Fitting a nanobody to Usher syndrome type-1G protein

A protein surface that mixes charged and oily groups poses a double problem. A binder must cover the hydrocarbon while offering each buried polar group a substitute for the water it loses. This site on Usher syndrome type-1G protein is such a surface, with acidic, basic and aliphatic side chains spread over short helices and the loops between them. Every structure and binding effect described here is predicted by computation, not measured.

The target sequence: ETSPLETFLASLHMEDFAALLRQEKIDLEALMLCSDLDLRSISVPLGPREKILGAVRRRRQAMERPPALEDTEL

The starting nanobody: EVQLQESGGGLVQAGGSLRLSCAASGSSISNKNMGWYRQAPGKQREVVAVILFKGNTLYVDSVKGRFTISRDNAKNTVYLQMNSLKPEDTAVYYCNVKLDDFGEYTEWGKGTLVTVSS

In silico complex, binder last:
Amino acid sequence: ETSPLETFLASLHMEDFAALLRQEKIDLEALMLCSDLDLRSISVPLGPREKILGAVRRRRQAMERPPALEDTEL
Amino acid sequence: EVQLQESGGGLVQAGGSLRLSCAASGSSISNKNMGWYRQAPGKQREVVAVILFKGNTLYVDSVKGRFTISRDNAKNTVYLQMNSLKPEDTAVYYCNVKLDDFGEYTEWGKGTLVTVSS
Repeated sequence: ETSPLETFLASLHMEDFAALLRQEKIDLEALMLCSDLDLRSISVPLGPREKILGAVRRRRQAMERPPALEDTEL
Repeated sequence: EVQLQESGGGLVQAGGSLRLSCAASGSSISNKNMGWYRQAPGKQREVVAVILFKGNTLYVDSVKGRFTISRDNAKNTVYLQMNSLKPEDTAVYYCNVKLDDFGEYTEWGKGTLVTVSS
């Protein structure tokens, strides 16, 4: 059973960061609140920080705008 | 078993300040993440602030610079200092404690009402 955090990191191909975030007790909810400074303070390198922050922004935007029941071509 | 009791809510004018307290009993909070959440009428509960076990603090953007979460381990209590309050801050405020590393086991307080009048 894979935690929401692990699933999120896998989608970014960043599974290797799961141990670091677990050590810091950062779950997905907390990660969604992190700024660049917060991630830097726990020693996440620049490249990974940019990927996480980009994904966090996309996830926040999806949560704020309800899907149109996925009118996209499936 | 940990139990959480919030206090400090009330009615305040816009621009004013309140300090919320969340006293924990039954277990120490010193090595645990804790947070403040709020639920406005007709809305879903949202995270406001989190304090990590090491002391780092995280905030939702809408409260940055106005709210401060802090912890006093000797009193087993977490606080939310709320400054420059706005009517949109009106909500029932809840504290919680995360009992595991992935947040699957969470204990919640009963809530305290904050009303900010314009």

Residues are numbered sequentially along each chain, without an antibody numbering scheme. The nanobody initially engages the target with all three binding loops, CDR1 to CDR3, and with its framework, where Tyr37 hydrogen-bonds to target Glu29 and Val47 rests against target Leu33. Each round makes one or more swaps in the incumbent, the best design so far, which is replaced only by a variant that ranks higher.

Round 1 makes F53H in CDR2, where Phe53 lies against target Glu24 and Lys25. The variant ranks far lower. Histidine keeps the Lys25 contact but leaves Glu24, and binder Asn31 loses a backbone hydrogen bond to Lys25. These losses alone may not explain so large a drop.

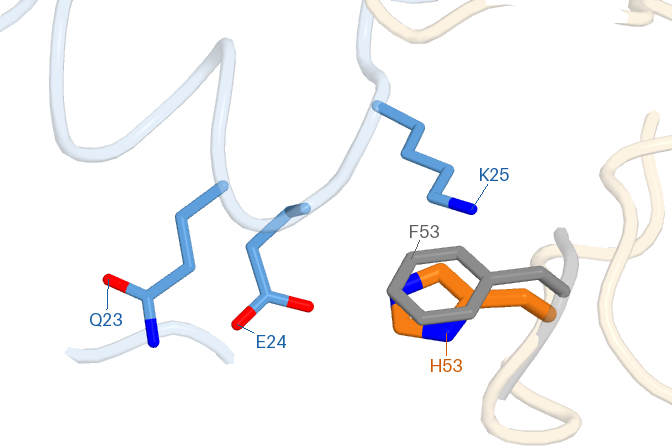
F53H, with the old side chain in gray, the new one in orange, and target Gln23, Glu24 and Lys25 in blue. Here and below, any dashes link polar atoms that lie close in one sampled model; the text follows the consensus of the predictions, so the two can differ.

Round 2 tries N33T in CDR1, replacing an asparagine that hydrogen-bonds to the backbone of target Lys25. The swap is predicted to diminish binding greatly, and the nanobody can no longer be placed reliably on the target. Threonine, shorter and branched, probably cannot reproduce the amide's bond.

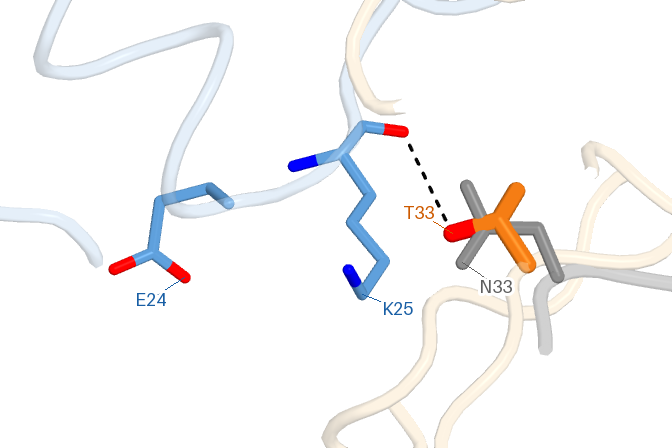
N33T beside target Glu24 and Lys25.

Round 3 combines V50I, L58F and D101S. In CDR2, Val50 touches target Leu33, and Leu58 covers target Ala30, Leu33, Cys34 and Asp38; in CDR3, Asp101 grazes target Arg22 and Lys25. The result is a poorer predicted binder. Ile50 adds contact with target Glu29 and Ala30, Phe58 loses Ala30, and Ser101 finds no lasting partner. The nanobody shifts, and its Phe53 leaves target Glu24. Extra bulk may be responsible, though no swap is tested alone.

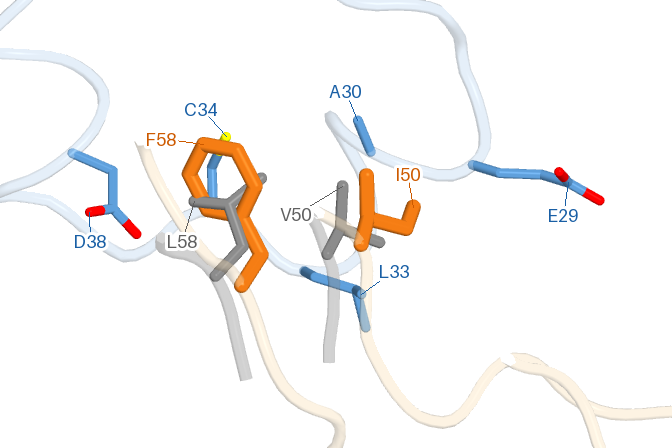
L58F and V50I with target Glu29, Ala30, Leu33, Cys34 and Asp38.

Round 4 brings N33D, L58D and D101E, altering the bond to the target's Lys25 backbone, the packing around its Leu33 and the light touch on its Arg22 and Lys25. This design ranks far lower and yields no trustworthy complex. New carboxylates plausibly suit neither a nonpolar patch nor its acidic surroundings, but their effects cannot be separated.

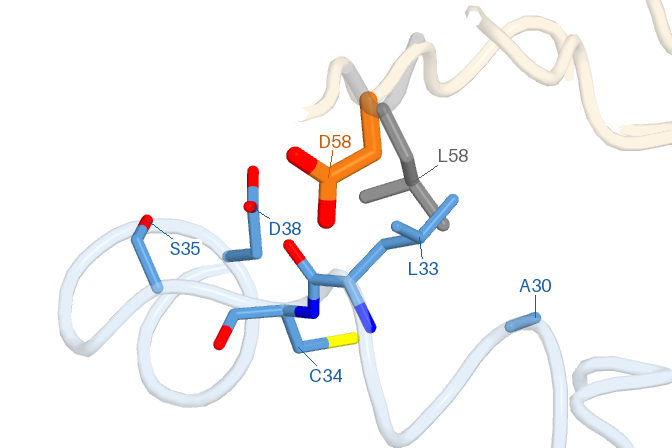
L58D, laid onto the earlier design's pose, with target Ala30, Leu33, Cys34 and Asp38.

Round 5 reverses a charge with D101R, where the aspartate skims target Arg22 and Lys25. The variant ranks lower. Arginine retains only a glancing contact with Lys25, and a positive charge is probably less welcome near these basic residues.

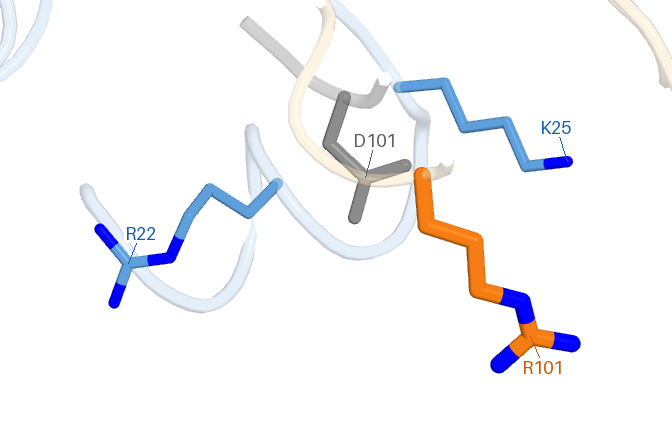
D101R near target Arg22 and Lys25.

Round 6 joins N33R, Y59F and G103S. Binder Asn33 holds the target's Lys25 backbone, while Tyr59 in CDR2 and Gly103 in CDR3 just reach target Leu33 and Asp27, respectively. The combination is a much poorer predicted binder, with no dependable placement. Given round 2, losing Asn33 is the likeliest cause, although the other swaps may contribute.

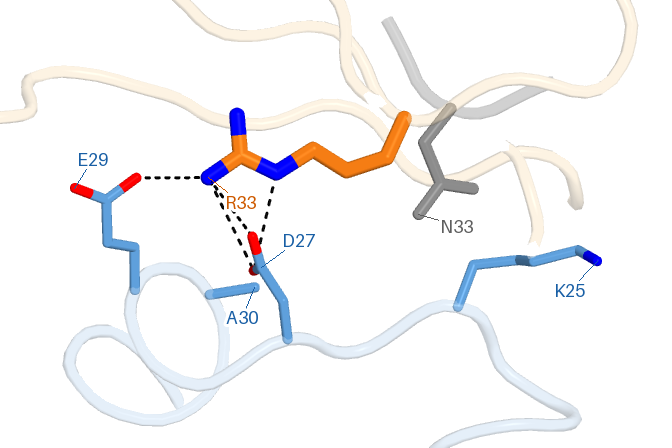
N33R with target Lys25, Asp27, Glu29 and Ala30.

Round 7 makes N56R, F102N and G103E. Asn56 in CDR2 brushes target Ser41, Phe102 in CDR3 leans on target Ser3 and Arg22, and Gly103 grazes target Asp27. The design ranks higher and becomes the incumbent, carrying all three swaps forward. Arg56 forms a salt bridge with target Asp38 and a hydrogen bond to Ser41, a pairing well suited to its long, positively charged side chain. Asn102 makes no steady contact, Glu103 lies against Asp27 despite their like charges, and binder Asp61 gains a salt bridge to target Arg60. The new polar bonds may outweigh the costs, but this round cannot apportion the credit.

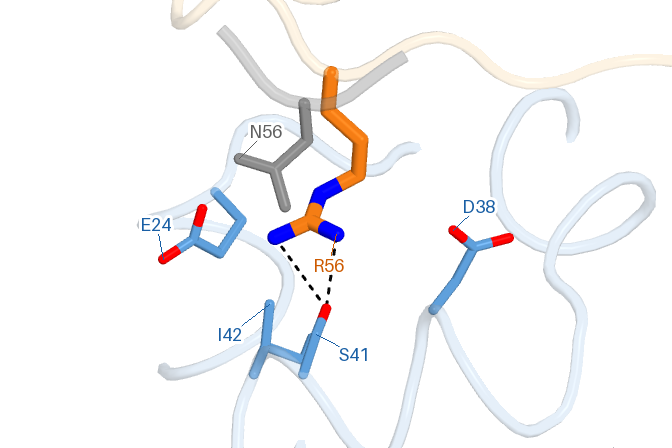
N56R among target Glu24, Asp38, Ser41 and Ile42.

Round 8 introduces L58Y, Y59L and K98S. Binder Leu58 sits on the patch around target Leu33, with Tyr59 at its margin, and Lys98 in CDR3 forms salt bridges with target Asp27 and Glu29. The swaps are predicted to diminish binding sharply, and no reliable arrangement emerges. Removing the acidic pair's countercharge could explain this, as could crowding by the tyrosine at 58.

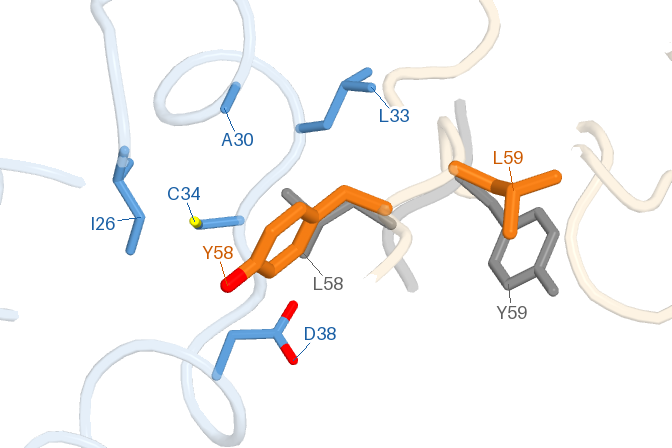
L58Y and Y59L with target Ile26, Ala30, Leu33, Cys34 and Asp38.

Round 9 tests Y59R, at a tyrosine in marginal contact with target Leu33. The variant ranks about the same, and the incumbent stays. Arginine touches Leu33 just as lightly, suggesting that this side chain contributes little to the interface.

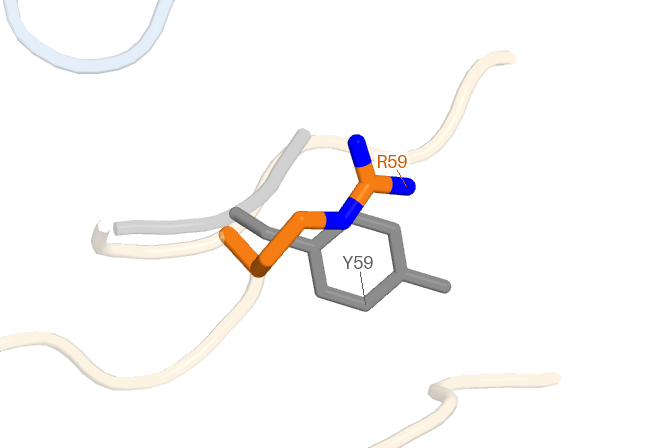
Y59R, with no target residue close enough to be drawn.

In round 10, R56T replaces the arginine bonded to target Asp38 and Ser41. This is a poorer predicted binder. Threonine scarcely reaches Asp38 and makes neither bond. Because the swap stands alone, it supports the inference that Arg56 supplies at least part of the gain in round 7.

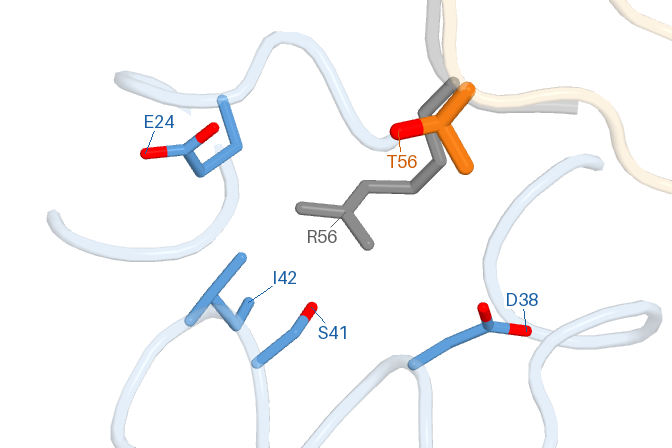
R56T with target Glu24, Asp38, Ser41 and Ile42.

Round 11 makes K32Y in CDR1, where the lysine has no persistent contact with the target. The swap is predicted to boost binding and is kept. Tyrosine has no persistent contact either, so the contacts do not explain the gain. An effect on the loop that presents binder Asn33 is one possibility.

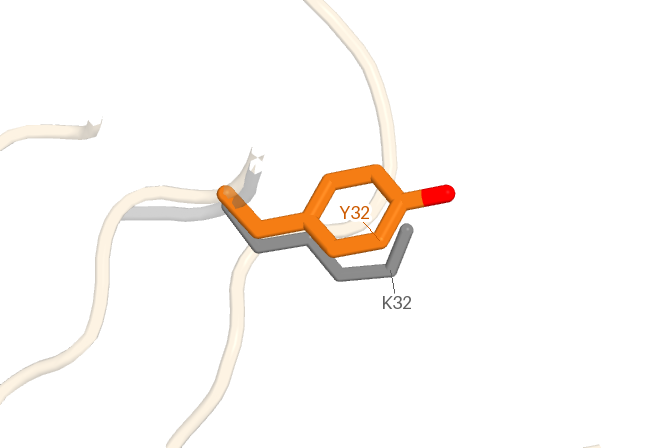
K32Y, with no target residue near enough to appear.

Round 12 applies Y59R to the new incumbent, whose Tyr59 still only grazes target Leu33. The ranking is essentially unchanged, and the swap is not adopted. Arginine again makes the same faint contact, as befits a peripheral position.

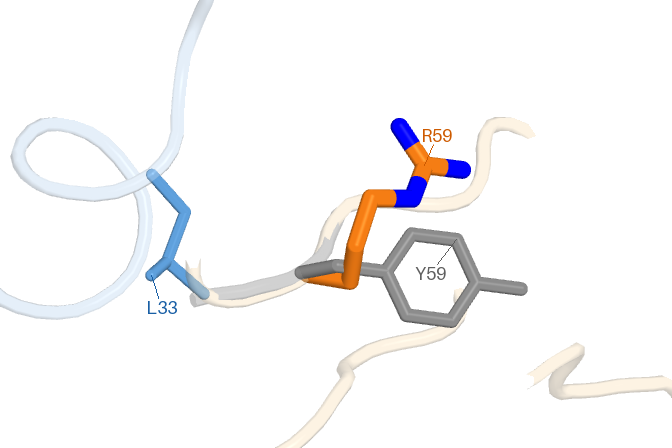
Y59R near target Leu33.

Round 13 tries R56W, putting an indole in place of the group that pairs with target Asp38 and Ser41. The variant ranks lower. Tryptophan lies against target Ile26, Asp38 and Ile42 and hydrogen-bonds to Asp38, while binder Leu52 loses its contact with Ile26. Broader packing apparently does not repay the loss of the salt bridge and the disturbance of a neighbor.

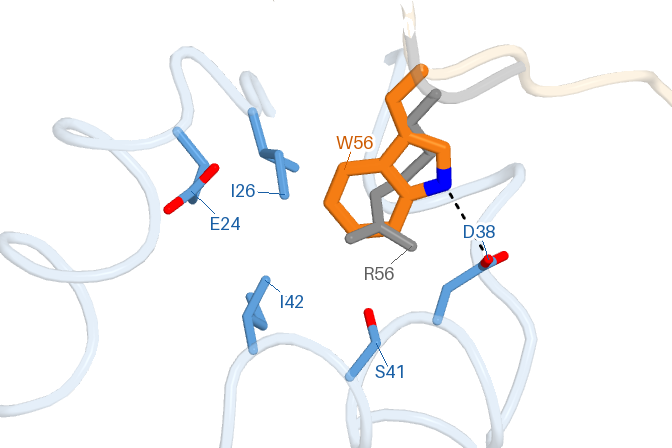
R56W among target Ile26, Asp38, Ser41 and Ile42.

Round 14 combines Y59M, K98H and D101W. In the incumbent, Tyr59 skims target Leu33, Lys98 bridges target Asp27 and Glu29, and Asp101 now forms a salt bridge with target Lys25. The outcome is a far poorer predicted binder. Met59 remains marginal, His98 offers only a hydrogen bond to Asp27, and Trp101 rests on target Arg22. Binder Glu103 gains hydrogen bonds to the backbone of target Leu28 and Glu29, while binder Val47 loses a contact with Glu29. The vanished salt bridges are the likely cost, though their separate shares are unknown.

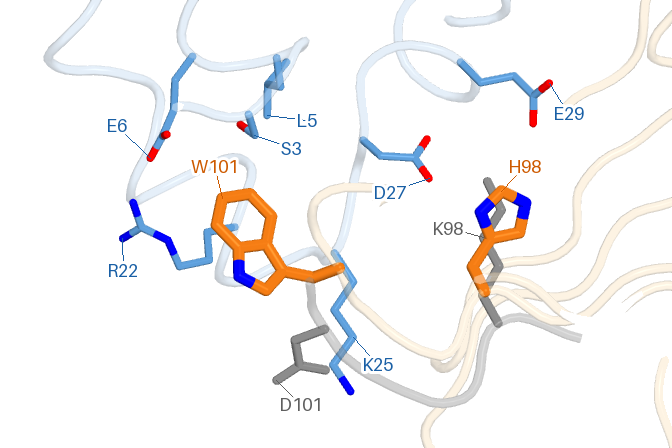
D101W and K98H with target Arg22, Lys25, Asp27 and Glu29.

Round 15 makes N33S, L52V and F53I. Binder Asn33 bonds to the target's Lys25 backbone, Leu52 touches target Ile26, and Phe53 covers target Glu24 and Lys25. The design ranks far lower, and its position on the target is uncertain. All three side chains shrink along the same stretch of target, so any of them could matter.

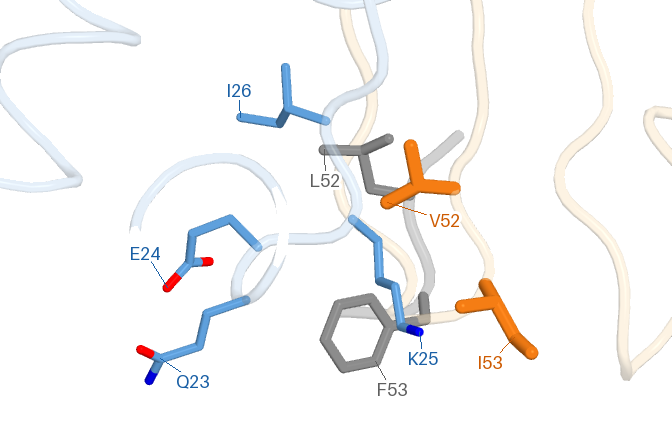
L52V and F53I beside target Gln23, Glu24, Lys25 and Ile26.

Round 16 takes N33S alone, again replacing the amide bonded to the backbone of target Lys25. This single swap is predicted to diminish binding greatly. Serine only brushes Lys25, and binder Asn31 loses its backbone bond to that residue. The hydroxyl seems too short to stand in for the amide, and this swap could by itself account for round 15.

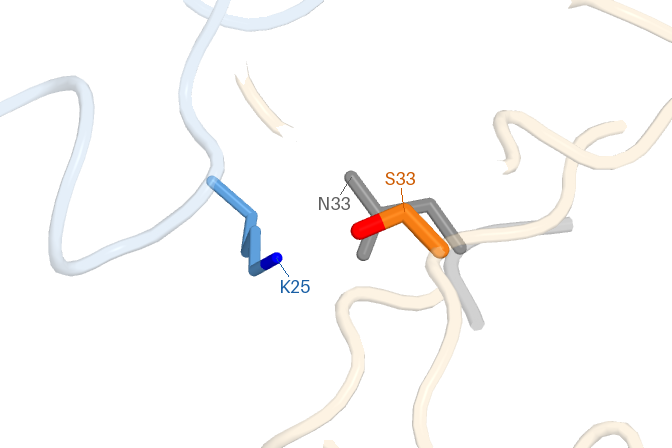
N33S beside target Lys25.

Round 17 makes F53G, removing the ring that lies on target Glu24 and Lys25. The variant ranks higher and takes over as incumbent. Glycine hardly touches Lys25, but binder Leu52 now reaches it, and binder Lys54 trades its salt bridge with Glu24 for packing against Glu24 and Lys25. The backbone bond from binder Asn31 disappears, as in round 1, so its loss is unlikely to explain that earlier drop. Glycine may let CDR2 settle against the target in a way that neither phenylalanine nor histidine allows.

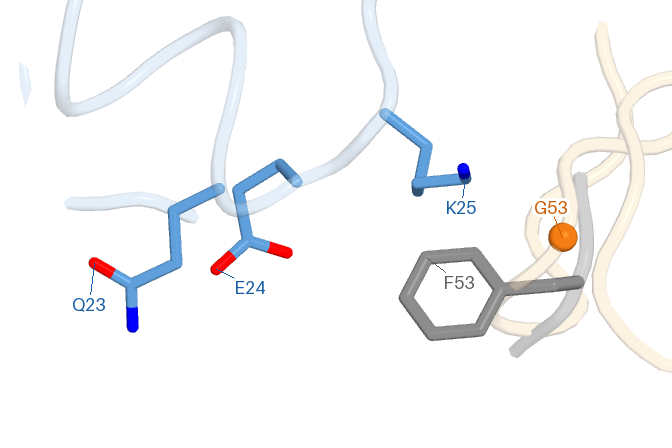
F53G with target Gln23, Glu24 and Lys25.

Round 18 brings R56H, N102S and E103Q. Binder Arg56 bonds to target Asp38 and Ser41, Asn102 grazes target Ser3 and Pro4, and Glu103 lies against target Asp27 while hydrogen-bonding to the backbone of target Leu28. The design ranks far lower. His56 touches and hydrogen-bonds to Asp38 without a salt bridge, Ser102 has no steady partner, and Gln103 stays against Asp27 but loses the backbone bond. Binder Leu58 gains contact with Asp38, and binder Lys54 parts from target Lys25. Any relief of repulsion at 103 appears too small to offset the lost bonds.

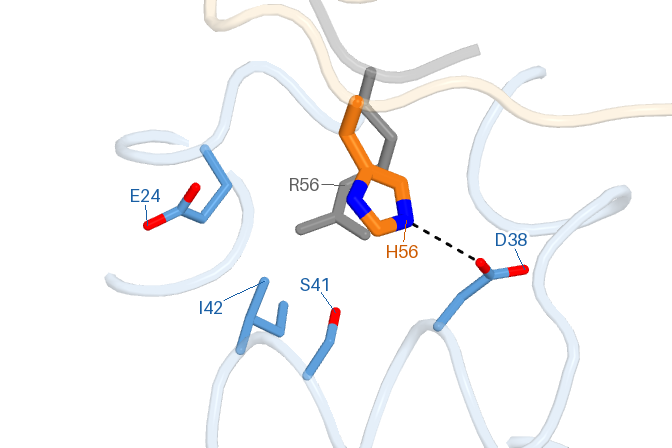
R56H with target Glu24, Asp38, Ser41 and Ile42.

The best design overall is the incumbent from round 17, a far better predicted binder than the start, with a confidently modelled interface. It carries K32Y, F53G, N56R, F102N and G103E.

Its sequence: EVQLQESGGGLVQAGGSLRLSCAASGSSISNYNMGWYRQAPGKQREVVAVILGKGRTLYVDSVKGRFTISRDNAKNTVYLQMNSLKPEDTAVYYCNVKLDDNEEYTEWGKGTLVTVSS

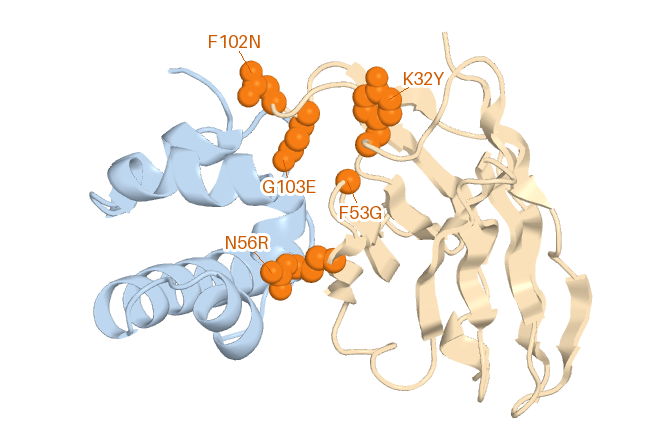
The final complex, with the target in pale blue, the binder in pale orange and the side chains that differ from the start as orange spheres.

The predictions favor a binder that surrounds a modest aliphatic patch with well-placed polar groups. Binder Val47, Val50, Leu52 and Leu58 cover the target surface around Ile26, Ala30, Leu33 and Cys34. Asparagine at 33 supplies an amide for the target's Lys25 backbone, and Tyr37 a hydrogen bond to target Glu29. Long, positive side chains are favored opposite the acids, with Arg56 facing target Asp38 and Lys98 facing target Asp27 and Glu29, while Asp101 answers target Lys25. Single swaps support the choices at 33, 56 and 101; the evidence at 50, 52, 58 and 98 comes from combined swaps, and at 37 and 47 from modelled contacts alone.

The predictions also favor glycine at binder position 53 and, for reasons the contacts leave open, tyrosine at 32, while 59 accepts tyrosine or arginine. They disfavor every tested replacement of Asn33, histidine at 53, uncharged substitutes for Arg56 and arginine at 101. Less certainly, they argue against removing the charge at 98 or putting an aromatic or acidic side chain at 58.